The target is human MGME1, a nuclease involved in maintaining mitochondrial DNA.

Target sequence: VPQNWFPIFNPERSDKPNASDPSVPLKIPLQRNVIPSVTRVLQQTMTKQQVFLLERWKQRMILELGEDGFKEYTSNVFLQGKRFHEALESILSPQETLKERDENLLKSGYIESVQHILKDVSGVRALESAVQHETLNYIGLLDCVAEYQGKLCVIDWKTSEKPKPFIQSTFDNPLQVVAYMGAMNHDTNYSFQVQCGLIVVAYKDGSPAHPHFMDAELCSQYWTKWLLRLEEYTEKKKNQ

Starting binder, a helical miniprotein of 86 residues: SPLEELLKDIEWLLKIVEWLLKEAEELYKKGDPELALYLARMALDLAEEAARLAEETGNPELIRRAKELIERAKELIEEIERALKK

Backbone model:
């Protein structure tokens, strides 16, 4: 049980569309500051079991590819993920005109993988937008806020070259989503809240992406786990 | 010694499998059968790897423990899959 409990939802906010909302999705700029990001908190609070699994995977990949091959592989994975997020932001932006870059990005297997999910996405409210929790002192950059099958969600897009991604990326994905959600719901840059989450894992070969929907109750359960990770991070920093 | 290091690696792997199955069971009870299934399947893959390694050592205790975890993982997977079909 966290020592510093704080609610994930804000009862003063509506999750319903507002006719006066802007027609362009919100994109709050990420500002450089000294408070930790969601991803840094999660990275710094991995359990020994998570670290072991990550290192075991790394060793197997190095055995298969060699050290130089593994280094190139990880660089390519990072670049592909970055391009995937850029493509999704372009596709989901109502003001974006077709560009040569957009055409090349649409040839990605990852973009093919998510097409069936994108058909169910509408009402985009935010894209690549900063969130800050001023009380709990953390920041993040959420991928997307939109309706998925009629439910307003914080949507997080993940890439995977294989159907079985790393334990780290899968195990902590729900925590990342709810951390963004809780921050957004209490961030003065936003006038609405979101109570559901969606994690979408896209595959390099274009296979249908796997959606993982989280309703409000499930999000509340993961929020408690996120608060514990944040407390652990804070304690580690006090001892530096 | 190389054999002692292998035995320690197998022991650690079996502990990770137990941890994954415990996490999967908890997630299943808390209403996230999709993530629970993923973790249970990961546990099965690792348990099968541990069994293969244990067979190479000839250590009957490690072999027995690995096989027990394989069966536990399979039973959990089947239970979760039945629930997801509803």
């Amino acid at each position: 049980v966290p020592q510093n409990w704080f609610p994930i939802f804000n009862p003063e906010r509506s999750d319903k569309p507002n006719a006066s909302d802007p027609s362009v999705p919100l994109k709050i700029p990420l500002q450089r500051n000294v408070i930790p990001s969601v991803t840094r908190v999660l990275q710094q609070t991995m359990t020994k079991q998570q670290v072991f699994l990550l290192e075991r995977w790394k060793q197997r990949m190095i055995l298969e590819l060699g050290e130089d091959g593994f280094k190139e592989y990880t660089s390519n994975v990072f670049l592909q993920g970055k391009r995937f997020h850029e493509a999704l932001e372009s596709i989901l932006s109502p003001q974006e005109t077709l560009k040569e870059r957009d055409e090349n990005l649409l040839k990605s297997g990852y973009i093919e993988s998510v097409q069936h999910i994108l058909k169910d996405v509408s009402g985009v409210r935010a894209l690549e937008s900063a969130v800050q929790h001023e009380t709990l002192n953390y920041i993040g950059l959420l991928d997307c806020v939109a309706e998925y099958q009629g439910k307003l969600c914080v949507i997080d897009w993940k890439t995977s070259e294989k159907p079985k991604p790393f334990i780290q990326s899968t195990f902590d994905n729900p925590l990342q989503v709810v951390a963004y959600m809780g921050a957004m719901n209490h961030d003065t840059n936003y006038s609405f809240q979101v109570q559901c989450g969606l994690i979408v894992v896209a595959y390099k070969d274009g296979s249908p992406a796997h959606p993982h929907f989280m309703d409000a109750e499930l999000c509340s359960q993961y929020w408690t786990k996120w608060l514990l990770r944040l407390e652990e991070y804070t304690e580690k920093k006090k001892n530096q | 010694s190389p054999l002692e290091e292998l035995l320690k690696d197998i022991e650690w792997l079996l502990k990770i499998v137990e941890w994954l199955l415990k996490e999967a069971e908890e997630l299943y009870k808390k209403g996230d059968p999709e993530l629970a299934l993923y973790l249970a399947r990961m546990a099965l893959d690792l348990a099968e790897e541990a069994a293969r390694l244990a067979e190479e050592t000839g250590n009957p205790e490690l072999i027995r423990r690995a096989k027990e975890l394989i069966e536990r993982a399979k039973e959990l997977i089947e239970e979760i899959e039945r629930a997801l079909k509803k």

The site includes a target helix bearing Gln49, Phe52, Leu53 and the basic pair Arg56 and Arg60. It continues across the loop containing Ile167, Thr170 and Phe171 to a region lined by Pro174, His210, His212 and Tyr222. All structures are computed, and each outcome reflects a predicted interface rather than a measured affinity.

## Candidate 1

L27M/K30Y/D32L/Y38E alters the starting binder, where Leu27 contacts target Tyr222, Lys30 contacts target Gln221, and Tyr38 lies against target Lys164, Pro165 and Thr170. The binder's loop residue Asp32 hydrogen-bonds to target His212 and Tyr222. Computed binding goes down, and the starting design remains the current lead. No reliable pose emerges; losing the aspartate's hydrogen bonds is one possible cause.

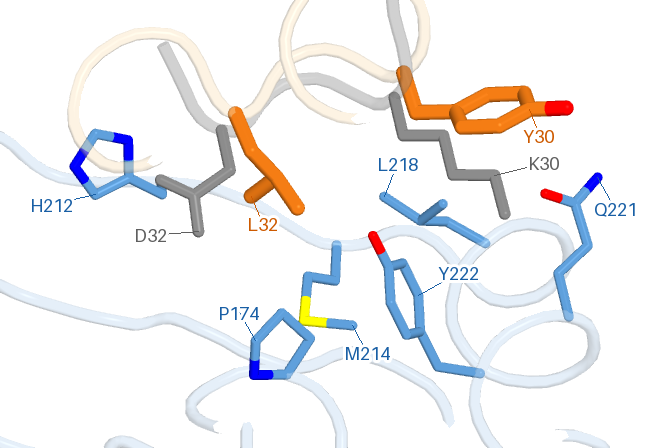
D32L and K30Y are shown near target His212, Gln221 and Tyr222, with the old binder overlaid on the new pose, old side chains gray, new ones orange and target residues blue. These views use one predicted model apiece and draw its polar contacts as dashes; the discussion ignores those that don't recur across predictions.

## Candidate 2

D9E/W12Y/E23L changes the binder's first helix. Asp9 has no steady partner, while Trp12 and Glu23 rest on target Phe52 and Phe171, respectively. This candidate is expected to be a much weaker binder. Its placement is uncertain, so contacts cannot explain the loss.

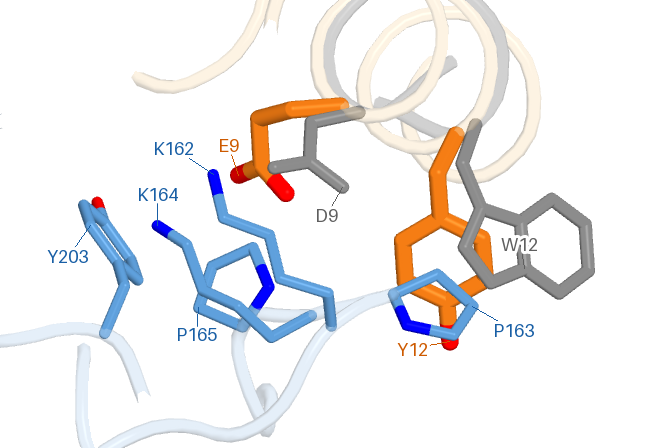
D9E and W12Y appear near target Lys164, Pro165 and Tyr203, with the old binder overlaid on the new pose.

## Candidate 3

I16F/E34H/L35V enlarges binder Ile16, which meets target Gln49, Phe52 and Leu53, and replaces Glu34 and Leu35 in the second helix, both of which graze target His212. The result is a large predicted loss. The binder cannot be placed with confidence, leaving crowding by phenylalanine as conjecture.

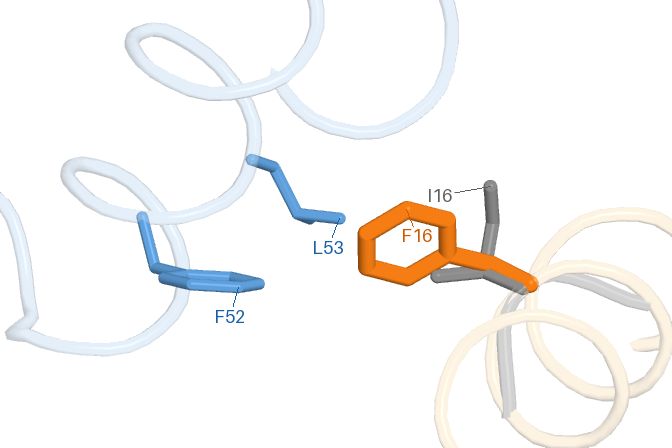
I16F is shown beside target Phe52 and Leu53, with the old binder superimposed on the new pose.

## Candidate 4

D9E/W12Y/E34D/L35F revisits the binder's unengaged Asp9, its Trp12 on target Phe52, and its loosely contacting Glu34 and Leu35. Computed binding goes up sharply, and this becomes the current lead.

Binder Phe35 now packs against target Phe171, Pro174 and His212, suggesting that the ring fills space leucine left open. Binder Asp34 meets target His212, Glu9 forms a salt bridge with target Arg56, and Tyr12 keeps the contact with target Phe52. No substitution can be credited alone.

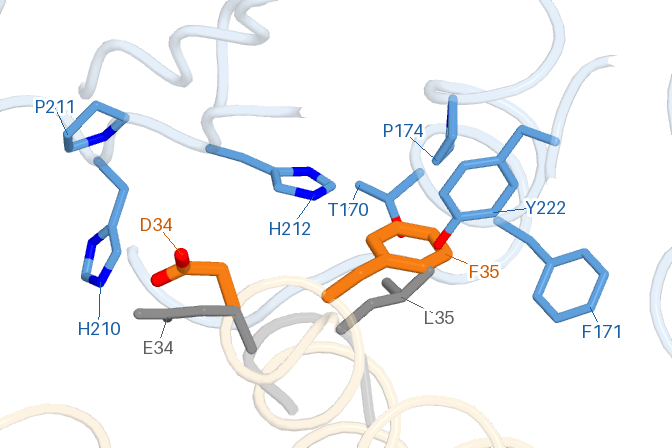
L35F and E34D are shown with target Phe171, Pro174 and His212.

## Candidate 5

E9L/D34Y removes two binder carboxylates, one paired with target Arg56 and the other against target His212. The combination is expected to hurt considerably. No dependable pose is found, so the lost salt bridge and the bulkier residue 34 both remain possible causes.

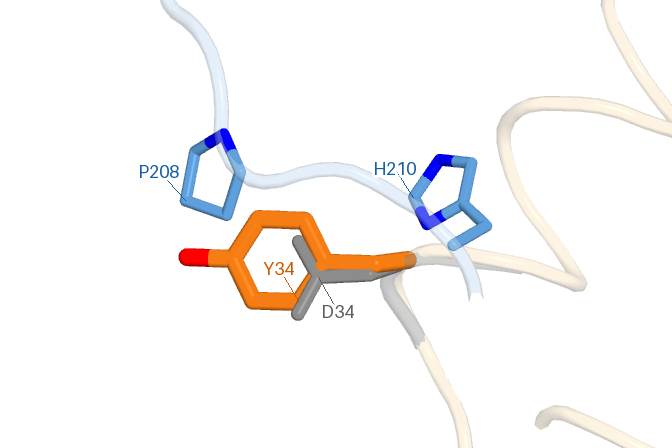
D34Y appears near target Pro208 and His210, with the old binder overlaid on the new pose.

## Candidate 6

D34E/F35Y/Y38F makes conservative changes to binder Asp34 and Phe35, both touching target His212, and to Tyr38, which touches target Pro165. Computed binding goes down steeply. Binder Tyr35 hydrogen-bonds to the backbone of target Thr170, which Phe38 also contacts, but position 35 loses target Phe171 and Glu34 only brushes target His212. Looser packing may outweigh the new bond.

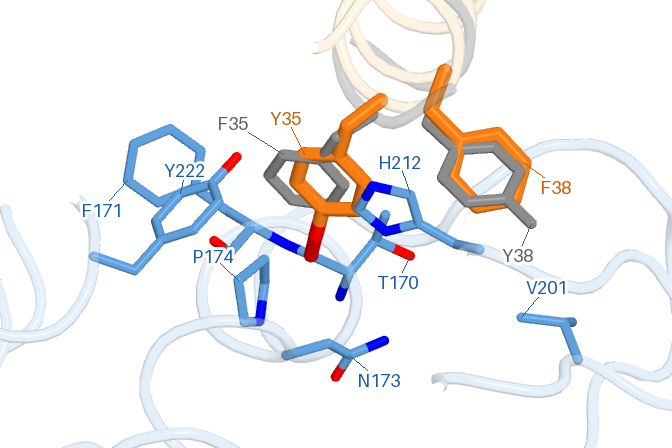
F35Y and Y38F are shown with target Thr170, Phe171 and Pro174.

## Candidate 7

E23Y/D34E/F35L replaces binder Glu23, now without a steady partner, and reverts Asp34 and Phe35, both against target His212. The set is predicted to be very harmful. Its pose is unresolved, but restoring the starting pair plausibly sacrifices the packing gained in candidate 4.

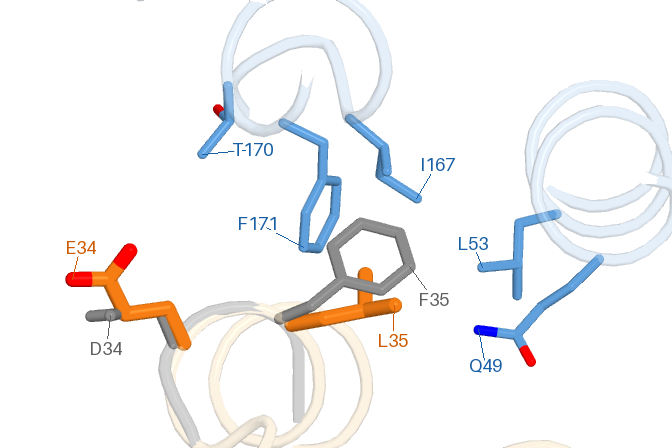
F35L and D34E appear with target Ile167, Thr170 and Phe171, with the old binder superimposed on the new pose.

## Candidate 8

D34E/F35L/M42L combines the same reversions with a change to binder Met42, which lies on target Pro165, Phe166 and Ile167. A much weaker binder is expected, again without a trustworthy pose. The shared reversions are the likeliest cause, although neither is tested alone.

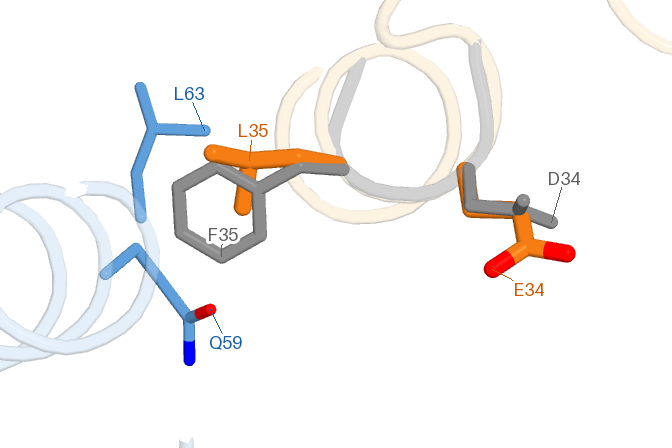
F35L and D34E appear near target Gln59 and Leu63, with the old binder overlaid on the new pose.

## Candidate 9

K30M/D34W/F35Y/E49D changes binder Lys30, which skims target Leu218 and Gln221, the Asp34 and Phe35 pair on target His212, and Glu49, which pairs with target Arg56 and Arg60. A predicted gain makes this the current lead.

Binder Trp34 covers target Val201, His210 and His212 and hydrogen-bonds to His210, while Tyr35 hydrogen-bonds to target Asn173. Binder Met30 lies along target Gln221, Tyr222 and Lys225, and Asp49 keeps both salt bridges, although Glu9 loses its own. Broader packing and removal of a positive charge near target Lys225 may both contribute. F35Y also occurs in candidate 6, so its own effect is unclear.

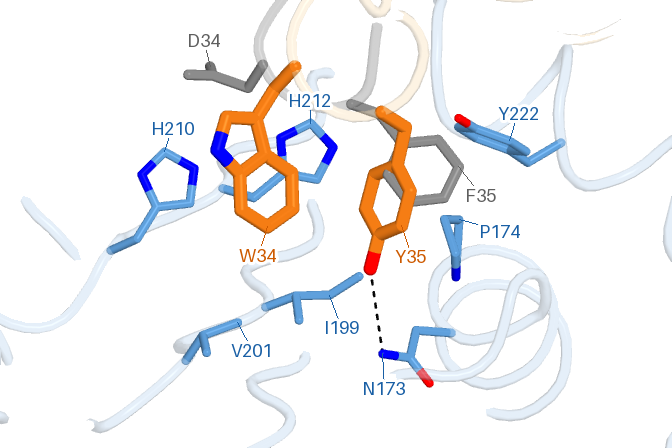
F35Y and D34W are shown with target Asn173, Val201, His210 and His212.

## Candidate 10

E9L/Y12E replaces binder Glu9, now unengaged, and Tyr12, which rests on target Phe52. Together they are expected to hurt. Binder Glu12 still reaches target Phe52 and Leu9 grazes it, but a carboxylate is probably a poorer partner for this nonpolar ring than an aromatic side chain.

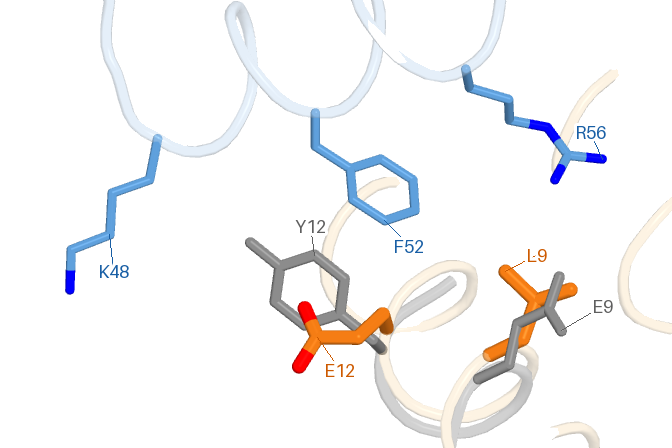
Y12E and E9L are shown with target Lys48, Phe52 and Arg56.

## Candidate 11

W19L/L27S/Y38F alters binder Trp19 on target Gln49 and Phe171, Leu27 on target Tyr222, and Tyr38, which lightly touches target Pro165. The predicted loss is large. Binder Leu19 retains only target Gln49, and Ser27 has no stable contact. Although binder Phe38 reaches target Thr170 and Phe171, this apparently cannot replace the nonpolar surface removed from the first helix.

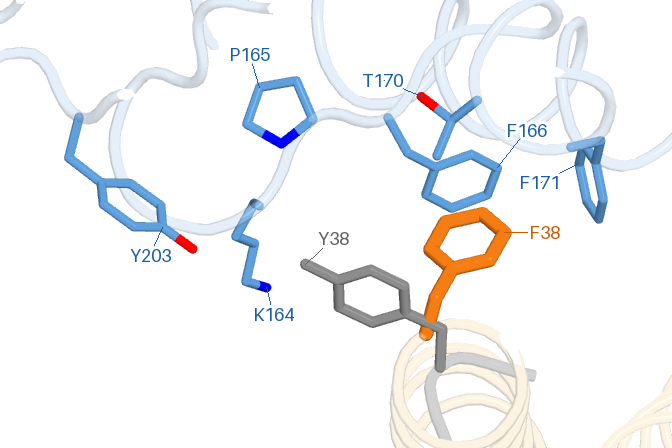
Y38F is shown with target Pro165, Thr170 and Phe171.

## Candidate 12

I16S/L46F shrinks binder Ile16, which contacts target Gln49, Phe52 and Leu53, and enlarges Leu46, a second-helix residue against target Arg56. This candidate is expected to be a stronger binder and becomes the current lead.

Binder Phe46 reaches target Leu53, Arg56, Trp57 and Ile167, spanning the helix and loop. Binder Ser16 still meets target Gln49 and Leu53, and Asp45 gains a salt bridge with target Arg60. The ring's wider reach is a plausible explanation, but the two substitutions are not separated.

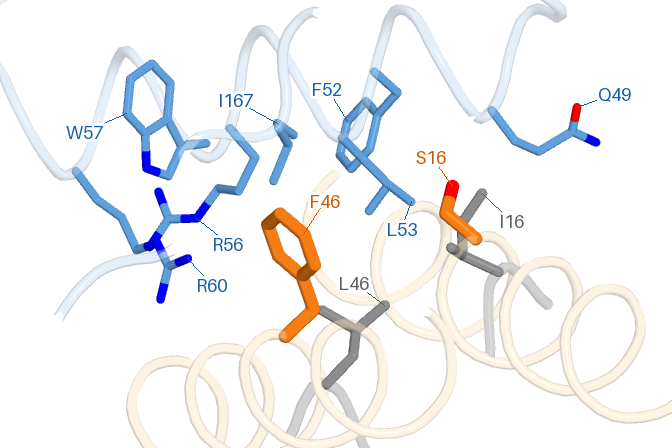
L46F and I16S are shown with target Gln49, Leu53, Arg56, Trp57 and Ile167.

## Candidate 13

W19Q/Y35S/F46M replaces three binder aromatics: Trp19 on target Gln49, Gln50 and Leu53, Tyr35 on target Pro174 and the Thr170 backbone, and Phe46 between the target helix and loop. Computed binding goes down markedly. Binder Ser35 hydrogen-bonds to target Tyr222, but Gln19 keeps only target Gln49, and Met46 reaches just target Phe52 and Leu53. Reduced packing at several points probably underlies the loss.

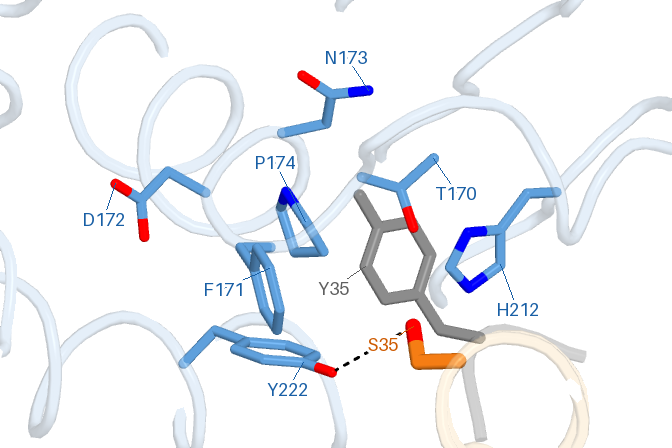
Y35S is shown with target Thr170, Pro174 and Tyr222.

## Candidate 14

W19N/W34Q/L53Y changes binder Trp19 on the target helix, Trp34 over target Val201 and the two histidines, and the binder's own Leu53, which touches target Arg56. The combination is predicted to be harmless but no real gain, so the current lead stays.

Binder Asn19 contacts only target Gln49. Binder Gln34 hydrogen-bonds to target His210 and the Pro211 backbone while still touching His212, and binder Tyr53 hydrogen-bonds to target Arg56. These polar contacts may offset the lost tryptophan packing.

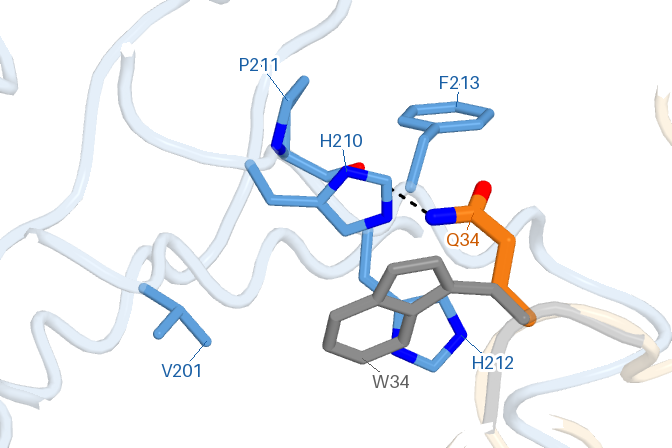
W34Q is shown with target His210, Pro211 and His212.

## Final design and target preferences

Candidate 12 is the best design overall and is expected to be a much stronger binder than the start. It accumulates D9E/W12Y/I16S/K30M/E34W/L35Y/L46F/E49D through candidates 4, 9 and 12, and its interface is modelled with confidence.

Final sequence: SPLEELLKEIEYLLKSVEWLLKEAEELYKMGDPWYALYLARMALDFAEDAARLAEETGNPELIRRAKELIERAKELIEEIERALKK

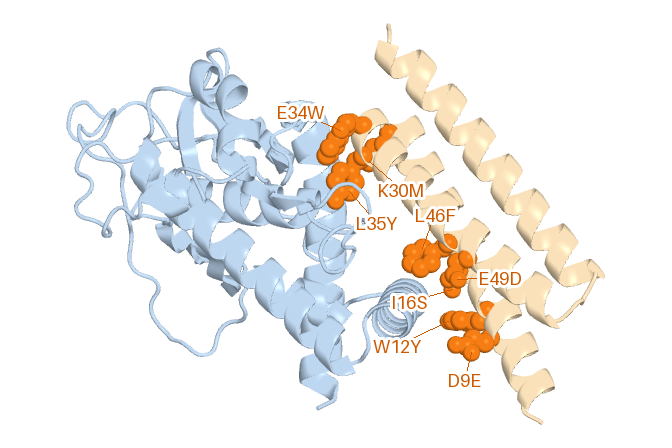
The final complex is shown with the target pale blue, the binder pale orange and side chains that differ from the start as orange spheres.

The predictions favor aromatic packing across the site, although every positional preference is inferred from combined substitutions. Binder position 35 suits phenylalanine or tyrosine against target Pro174, position 46 suits phenylalanine among target Leu53, Trp57 and Ile167, and position 12 suits a ring against target Phe52. At binder position 34, tryptophan engages target His210 and His212, and aspartate or glutamine can also serve in some combinations. Binder Trp19 covers the target helix but is replaceable alongside other changes, and position 16 can be as small as serine.

The favored design also places binder Leu27 and Met30 on target Tyr222, uses binder Asp32 to hydrogen-bond to target His212 and Tyr222, and presents acidic residues at 45 and 49 to the target's Arg56 and Arg60 patch. The predictions disfavor combinations that restore glutamate and leucine at binder positions 34 and 35, put a carboxylate at 12, make 32 nonpolar, or trim several packing side chains without adequate replacement contacts.